# Editing a nanobody against an Anaerolinea JAB domain protein

The starting design is a nanobody modelled against a JAB domain-containing protein from Anaerolinea.

Target: MRFPEDMVEQILNHMQGNLQEERCGLIGGVNGEAHLFLPITNILHSPTRFRMDASEQWQAFQTFEAQGLELMAIVHSHPNGPSVPSPTDLAEFAYPGVLYLIAAPTAEGWQLRGFWLDEGQIREEGLEISRNASS

Starting nanobody: QVQLQESGGGLVQAGGSLRLSCAASGITIRGNFLAWYRQTPGKQRERIAIIDSNSYAAYVDSVKGRFTISRDDAKNTMYLQMNSLIPEDTAVYYCNLAAIPDGRMKEFWGRGTQVTVSS

Computed backbone of the complex, before any changes:
């Protein structure tokens, strides 16, 4: 799964925009390569749970379809850690076959980790971060 | 094979109420987005209410506080409770289901049900 470096920066900046709540978004891509990040409002405004606004999610799906993209990943932050999916994340996961990303602080700064969630199991996916093509 | 069937439309006086139903077959509504649209002649369909897989709903301003979308996943049916109806609510109402199998969105539409609000 490949992510442009500038997109990872966009994601992590969004996730750090309010440390008193989990923040979230959706990623559109094709052939395992991420093309578009859309931030989504967390309507719960909670540091430990998130719920994406339904109208914004719908608009994001329409945007992906219009650009020939698939829903590749769902991302949210754990501003207080840990950098892995929670039991609540597992219980409320709604997108089978979609990569699940957690943004969280570590000793080396905020980092993004990816996971596959399947039948209550967690398997980490190594993320490949690519440099911008324009350079 | 997927079918969405609206019911509960009809003629009602201003100030009255109606409850629309949308029964799905050939697909489960569980885990999917559901929406109500309405359309008047010569205008584009307008999404007026949407409900996610966990029953969180959003509404356009013109119906907020008067209409309530709900879902019953066990009966494979969603609803629109329409209260305090006004003549401007006269339209064909369509149910819509969006599924995201393998990350690709697919939409399904009902045939529509007429709601007519008389003064």
């Amino acid at each position: 799964m490949r992510f442009p470096e500038d997109m990872v920066e966009q994601i992590l900046n969004h996730m750090q925009g309010n440390l008193q709540e989990e923040r979230c978004g959706l990623i559109g891509g094709v052939n395992g390569e991420a093309h578009l990040f859309l931030p989504i409002t967390n309507i719960l405004h909670s540091p430990t749970r998130f719920r994406m606004d339904a109208s914004e999610q719908w608009q994001a799906f329409q945007t992906f379809e219009a650009q020939g993209l698939e829903l590749m990943a769902i991302v949210h932050s754990h501003p207080n850690g840990p950098s892995v999916p929670s039991p609540t994340d597992l219980a409320e996961f709604a997108y089978p076959g979609v990569l699940y990303l957690i943004a969280a602080p570590t000793a080396e700064g905020w980092q993004l980790r990816g996971f596959w969630l399947d039948e209550g199991q967690i398997r980490e996916e190594g993320l490949e971060i690519s440099r911008n093509a324009s350079s | 094979q997927v079918q969405l069937q609206e019911s509960g439309g009809g003629l009602v006086q201003a100030g009255g109420s109606l409850r629309l139903s949308c029964a799905a077959s050939g697909i489960t509504i569980r885990g999917n987005f559901l929406a109500w649209y309405r359309q008047t002649p010569g205008k584009q369909r307008e999404r007026i209410a949407i409900i996610d897989s966990n029953s969180y709903a959003a509404y356009v301003d013109s119906v907020k506080g008067r209409f309530t979308i709900s879902r019953d996943d066990a009966k494979n049916t969603m609803y629109l409770q329409m209260n305090s109806l006004i003549p401007e609510d006269t339209a064909v109402y369509y149910c819509n289901l969006a599924a995201i199998p393998d990350g690709r969105m697919k939409e399904f539409w009902g045939r529509g049900t007429q709601v007519t609000v008389s003064s």

Numbering runs sequentially along each chain, without an antibody scheme. The binder's CDR1 and framework meet the target helix carrying W58 and F61, CDR2 reaches target I43 and R51, and CDR3 extends to target E70 and L71.

All structures and changes in binding here are a computational model's predictions, not measurements. Each candidate edits the template, the best design so far. Edited positions always belong to the binder.

## G103N

G103 in CDR3 makes a backbone hydrogen bond with target L71. Does adding a polar side chain matter?

Result: The candidate ranks about level, and the template stays. N103 keeps that bond and adds one to the backbone of target G97, without evident benefit.

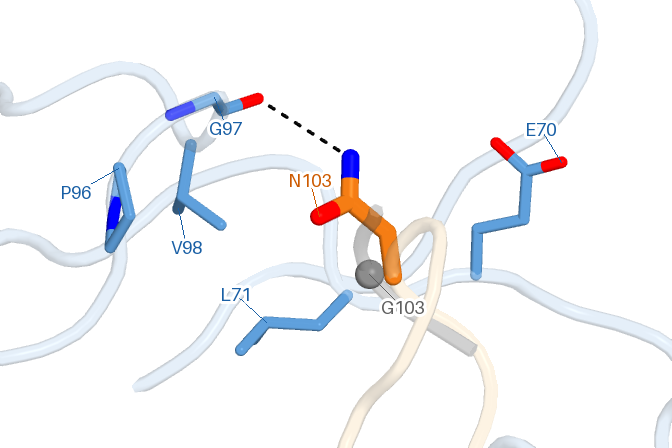
G103N near target L71 and G97, with the old side chain gray, the new one orange and target residues blue. In every panel, a dashed line is a polar contact in that particular model; only those that persist from model to model count as bonds in the text.

## M105P

M105 in CDR3 lies against target F61, Q62 and E65. How does a rigid proline fare here?

Result: It ranks lower and is dropped. P105 touches target W58 and E65 but misses F61 and Q62, while binder R47 and N96 leave W58. The ring may fit this loop arrangement poorly.

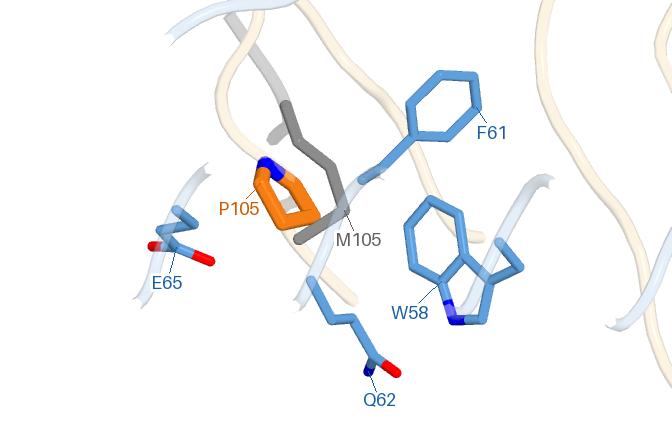
M105P beside target W58, F61, Q62 and E65.

## Y56D, R104Y and E107D

Y56 in CDR2 rests on target I43 and R51. In CDR3, R104 pairs with target E70, and E107 grazes target W58 and Q62. What follows from changing all three?

Result: The candidate ranks far lower and is discarded. Its placement is too uncertain to read, though losing an aromatic surface and a charge pair could contribute.

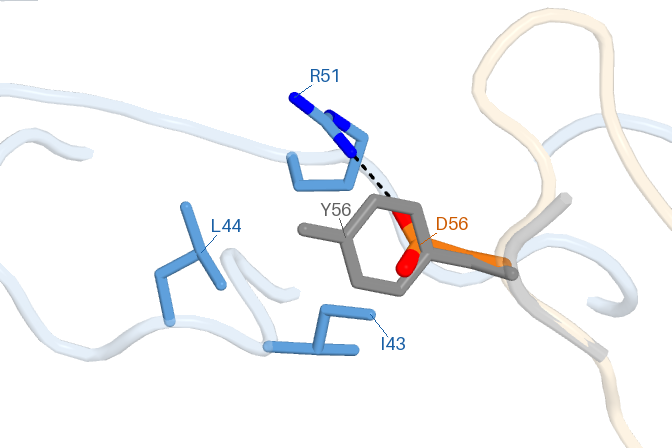
Y56D with target I43, L44 and R51.

## N54D, I100L and G103R

N54 in CDR2 touches target R51, I100 in CDR3 contacts target F61 and L71, and G103 bonds to L71's backbone. What do two new charges and a reshaped hydrophobic residue do?

Result: This candidate ranks higher and becomes the template. D54 forms a salt bridge with R51, and L100 retains both contacts. R103 keeps the backbone bond, lies along target L71 and V98, and pairs with target E70, while binder R104 now bridges to target E65. Complementary charge plausibly helps, but no edit is isolated.

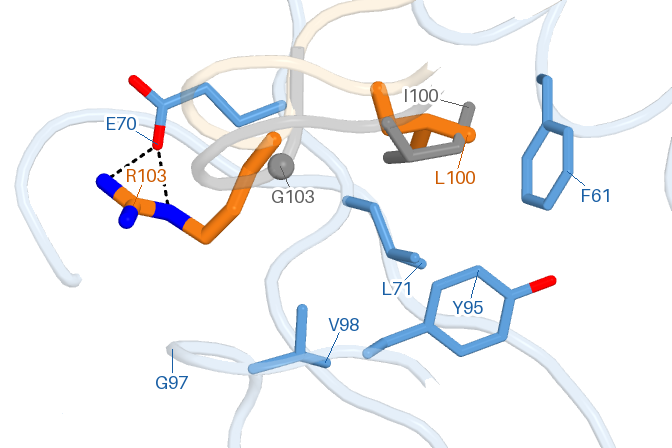
G103R and I100L among target F61, E70, L71 and V98.

## R103T and R104N

These CDR3 arginines pair with target E70 and E65, respectively. Can short, neutral polar residues take their places?

Result: The ranking falls far lower, so the arginines stay. T103 has no stable contact, N104 only brushes E65, and binder L100 leaves target L71. Losing both salt bridges and the backbone bond probably loosens the loop's hold.

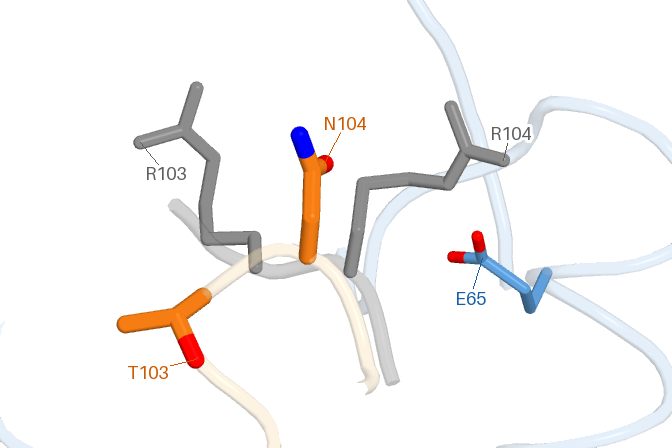
R103T and R104N near target E65, with the old binder laid onto the new pose.

## F33R, I50T and D54G

F33 in CDR1 covers target A54, Q57, W58 and F61. In CDR2, I50 meets target A54, S55 and W58, and D54 pairs with target R51. How does the interface respond to these replacements?

Result: Ranking far lower, the candidate is set aside. The model cannot place it reliably; reduced hydrophobic cover over the helix is one possible cause.

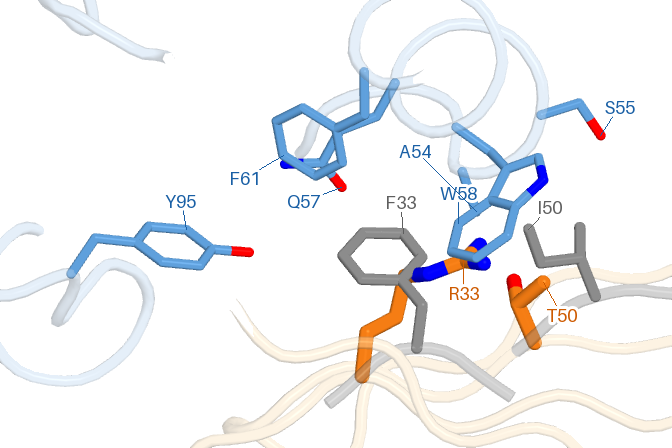
F33R and I50T by target A54, W58 and F61.

## R104G and E107Y

R104 bridges to target E65 and touches E70, while E107 skims target W58 and Q62. What happens when one side chain disappears and the other turns aromatic?

Result: This pair ranks far lower and is not kept. No dependable pose emerges. Every replacement of R104 so far accompanies a steep fall, suggesting that it matters, though it never changes alone.

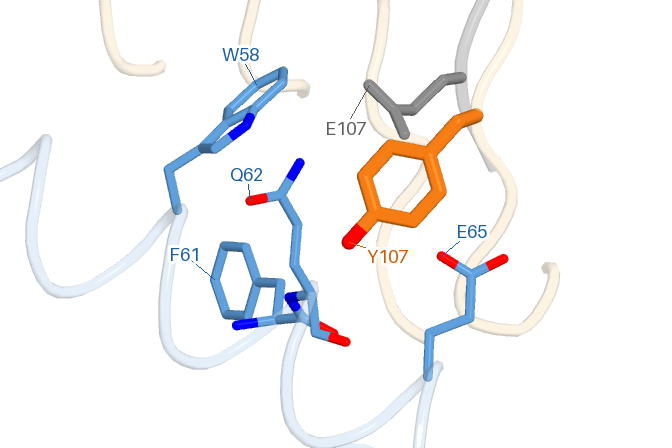
E107Y near target W58, F61, Q62 and E65.

## D54R, Y56E and N96Y

D54 pairs with target R51, Y56 leans on target I43 and R51, and N96 in CDR3 touches target W58. Where does rearranging charges and aromatics lead?

Result: The ranking barely moves, and the template stands. R54 sits near the like-charged R51 but pairs with target E92, while E56 takes over the bridge to R51. Y96 hydrogen-bonds to W58 as binder Y37 stops doing so. Gains and losses may cancel.

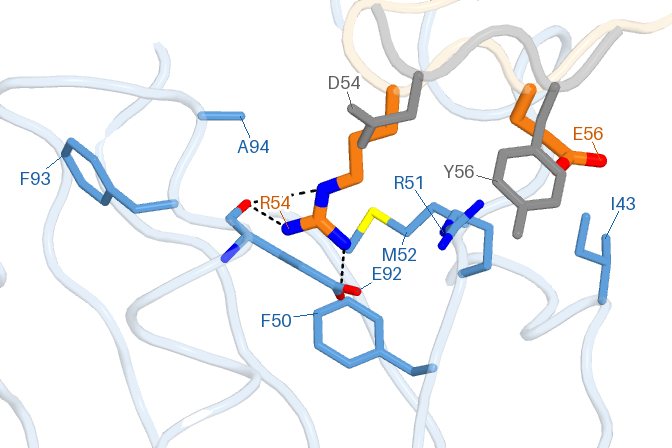
D54R and Y56E with target I43, R51 and E92.

## D54N and D102N

D54 bridges to target R51, and D102 in CDR3 hardly reaches target E70. Does neutralizing both make a difference?

Result: The candidate ranks about the same and is not adopted. N54 loses R51, and N102 stays peripheral. That salt bridge appears dispensable, unless removing a negative charge near E70 compensates.

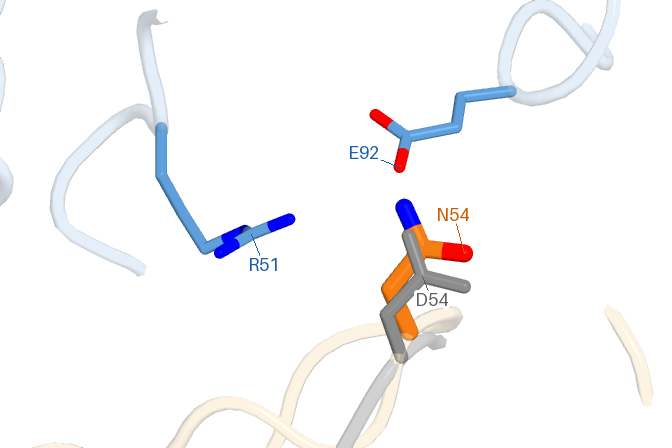
D54N near target R51 and E92.

## I50L and L100I

I50 contacts target A54, S55 and W58, and L100 contacts target F61 and L71. Does side-chain branching matter?

Result: The two designs rank alike, so the template remains. L50 keeps the same partners, and I100 trades L71 for target Y95. Both sites seem to accept either hydrophobic shape.

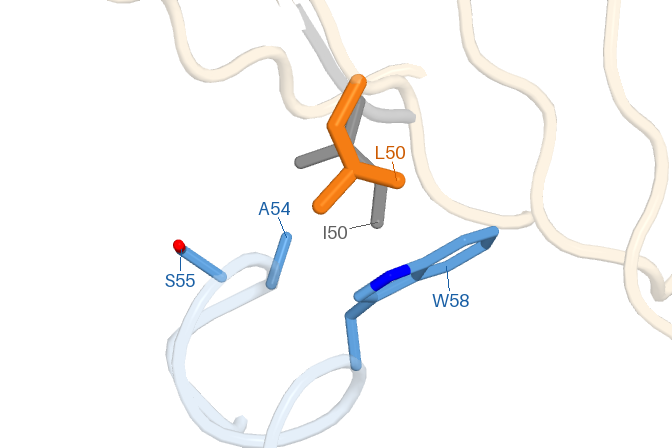
I50L against target A54, S55 and W58.

## S53P and A98G

S53 in CDR2 has no consistent target contact, while A98 in CDR3 sits against target W58. What comes of stiffening one loop and trimming the other?

Result: The pair ranks higher and gives the new template. P53 stays off the target, and G98 scarcely touches W58. Binder R47 gains a bond to the backbone of target S55, but binder Y37, R47 and N96 lose contacts with W58. These changes do not clearly explain the gain; altered loop shape might.

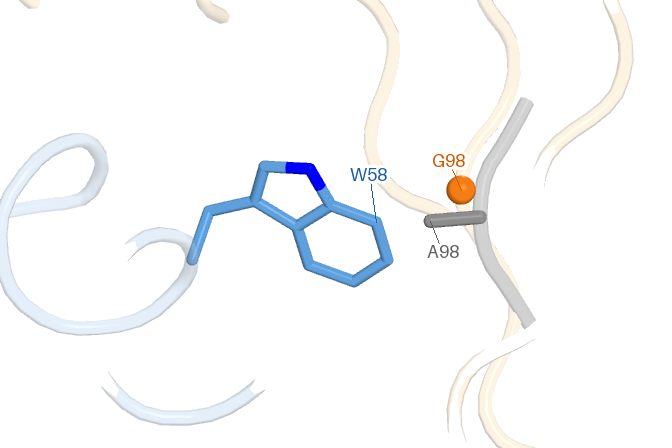
A98G beside target W58.

## D54K and E107L

D54 pairs with target R51, and E107 now rests on target W58. How do lysine and leucine compare with these acids?

Result: They rank lower and are left behind. K54 touches R51 without a salt bridge, and L107 still meets W58. Repulsion may contribute, although the earlier R54 was tolerated with acidic partners nearby. The loss of E107 could also be responsible.

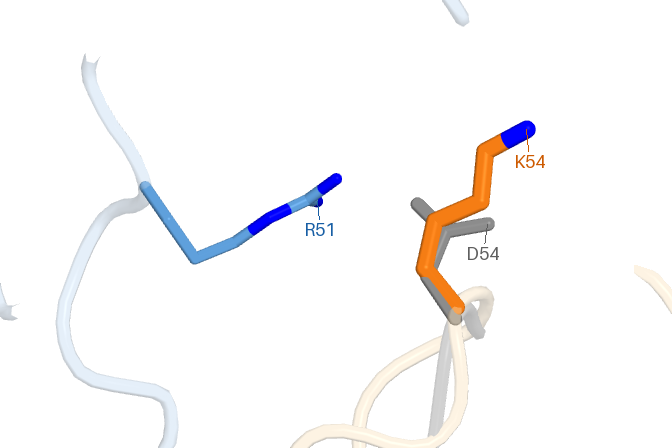
D54K next to target R51.

## G98D and E107G

G98 lightly touches target W58, and E107 lies against it. What if the acidic side chain moves from position 107 to 98?

Result: The candidate ranks far lower and is rejected. D98 hydrogen-bonds to W58, but G107 loses contact, binder L100 leaves target L71, and binder D52 loses a salt bridge with target R51. A charge crowding the tryptophan may disturb the fit.

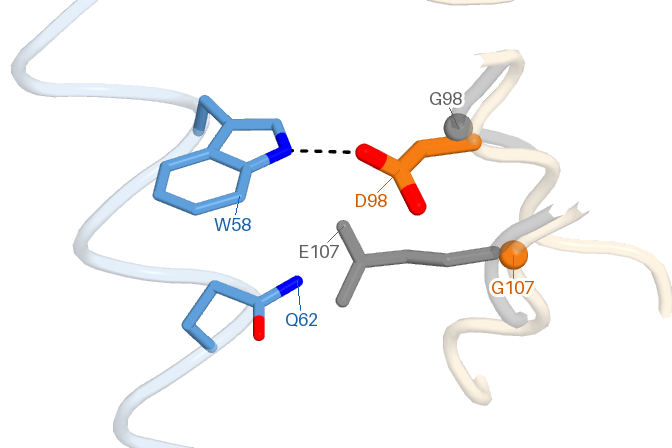
G98D and E107G near target W58 and Q62.

## F33I

F33 spans target A54, Q57, W58 and F61. Can a smaller hydrophobic residue do the same job?

Result: This single edit ranks far lower, so F33 stays. I33 reaches only Q57 and W58, suggesting that the broad ring is needed to cover the helix.

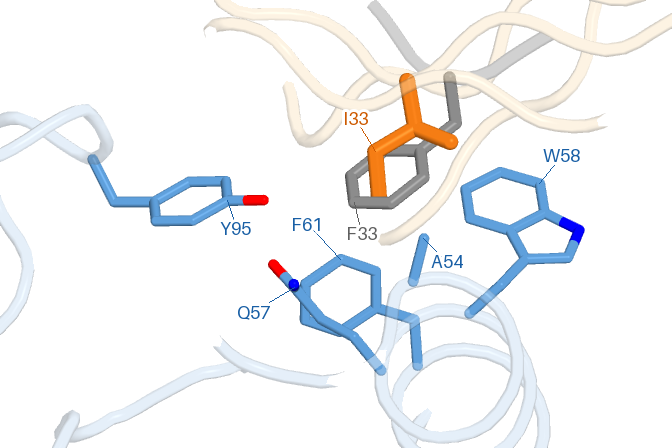
F33I facing target A54, Q57, W58 and F61.

## M105P on the current template

M105 now touches target W58, F61, Q62 and E65. How does proline fare in these surroundings?

Result: It ranks higher and joins the template. P105 keeps all four partners, and binder E107 gains a hydrogen bond to Q62. The intervening edits, perhaps those in CDR3, seem to let the ring fit where it previously did not.

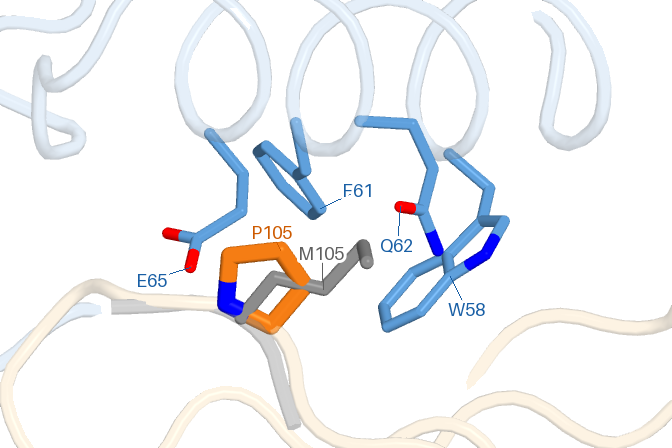
M105P against target W58, F61, Q62 and E65.

## A99K, P101V and D102R

In CDR3, A99 grazes target W58, P101 has no lasting contact, and D102 brushes target E70. Do these positions respond to new chemistry?

Result: The ranking is essentially unchanged, and the template is retained. All three stay marginal to the interface, which probably explains their tolerance.

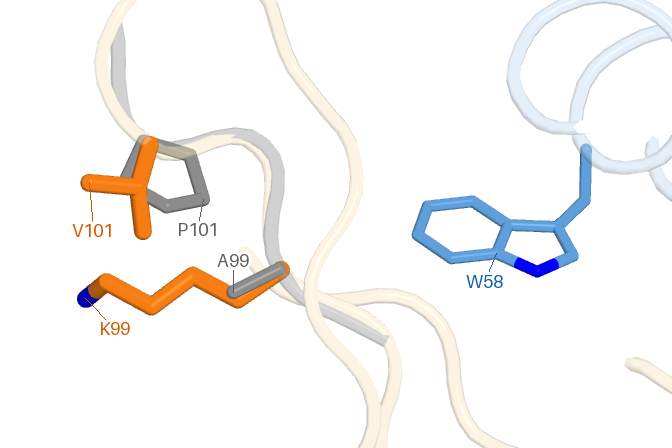
A99K and P101V with target W58.

## What this target wants

The best design carries S53P, N54D, A98G, I100L, G103R and M105P. It ranks far higher than the start, with a confidently predicted interface.

Final nanobody: QVQLQESGGGLVQAGGSLRLSCAASGITIRGNFLAWYRQTPGKQRERIAIIDPDSYAAYVDSVKGRFTISRDDAKNTMYLQMNSLIPEDTAVYYCNLGALPDRRPKEFWGRGTQVTVSS

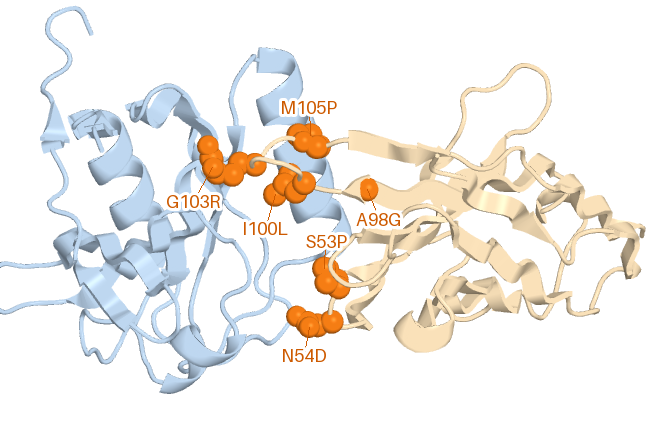
The final complex, with the target pale blue, the binder pale orange and side chains that differ from the start as orange spheres.

The predictions favor hydrophobic cover over the target helix around W58 and F61: phenylalanine at binder position 33, and leucine or isoleucine at 50 and 100. Proline suits 105, but only with the earlier accepted edits in place, including P53 and G98.

They also favor arginines at binder 103 and 104, facing target E70 and E65, with a backbone bond to target L71. In the best design, binder D52, D54 and Y56 surround target R51, though position 54 tolerates some change, and binder E107 bonds to target Q62.

The predictions argue against shrinking F33 or removing the two arginines. Placing an acid at 98 and replacing E107 also deserve caution, although both are tested only alongside other edits.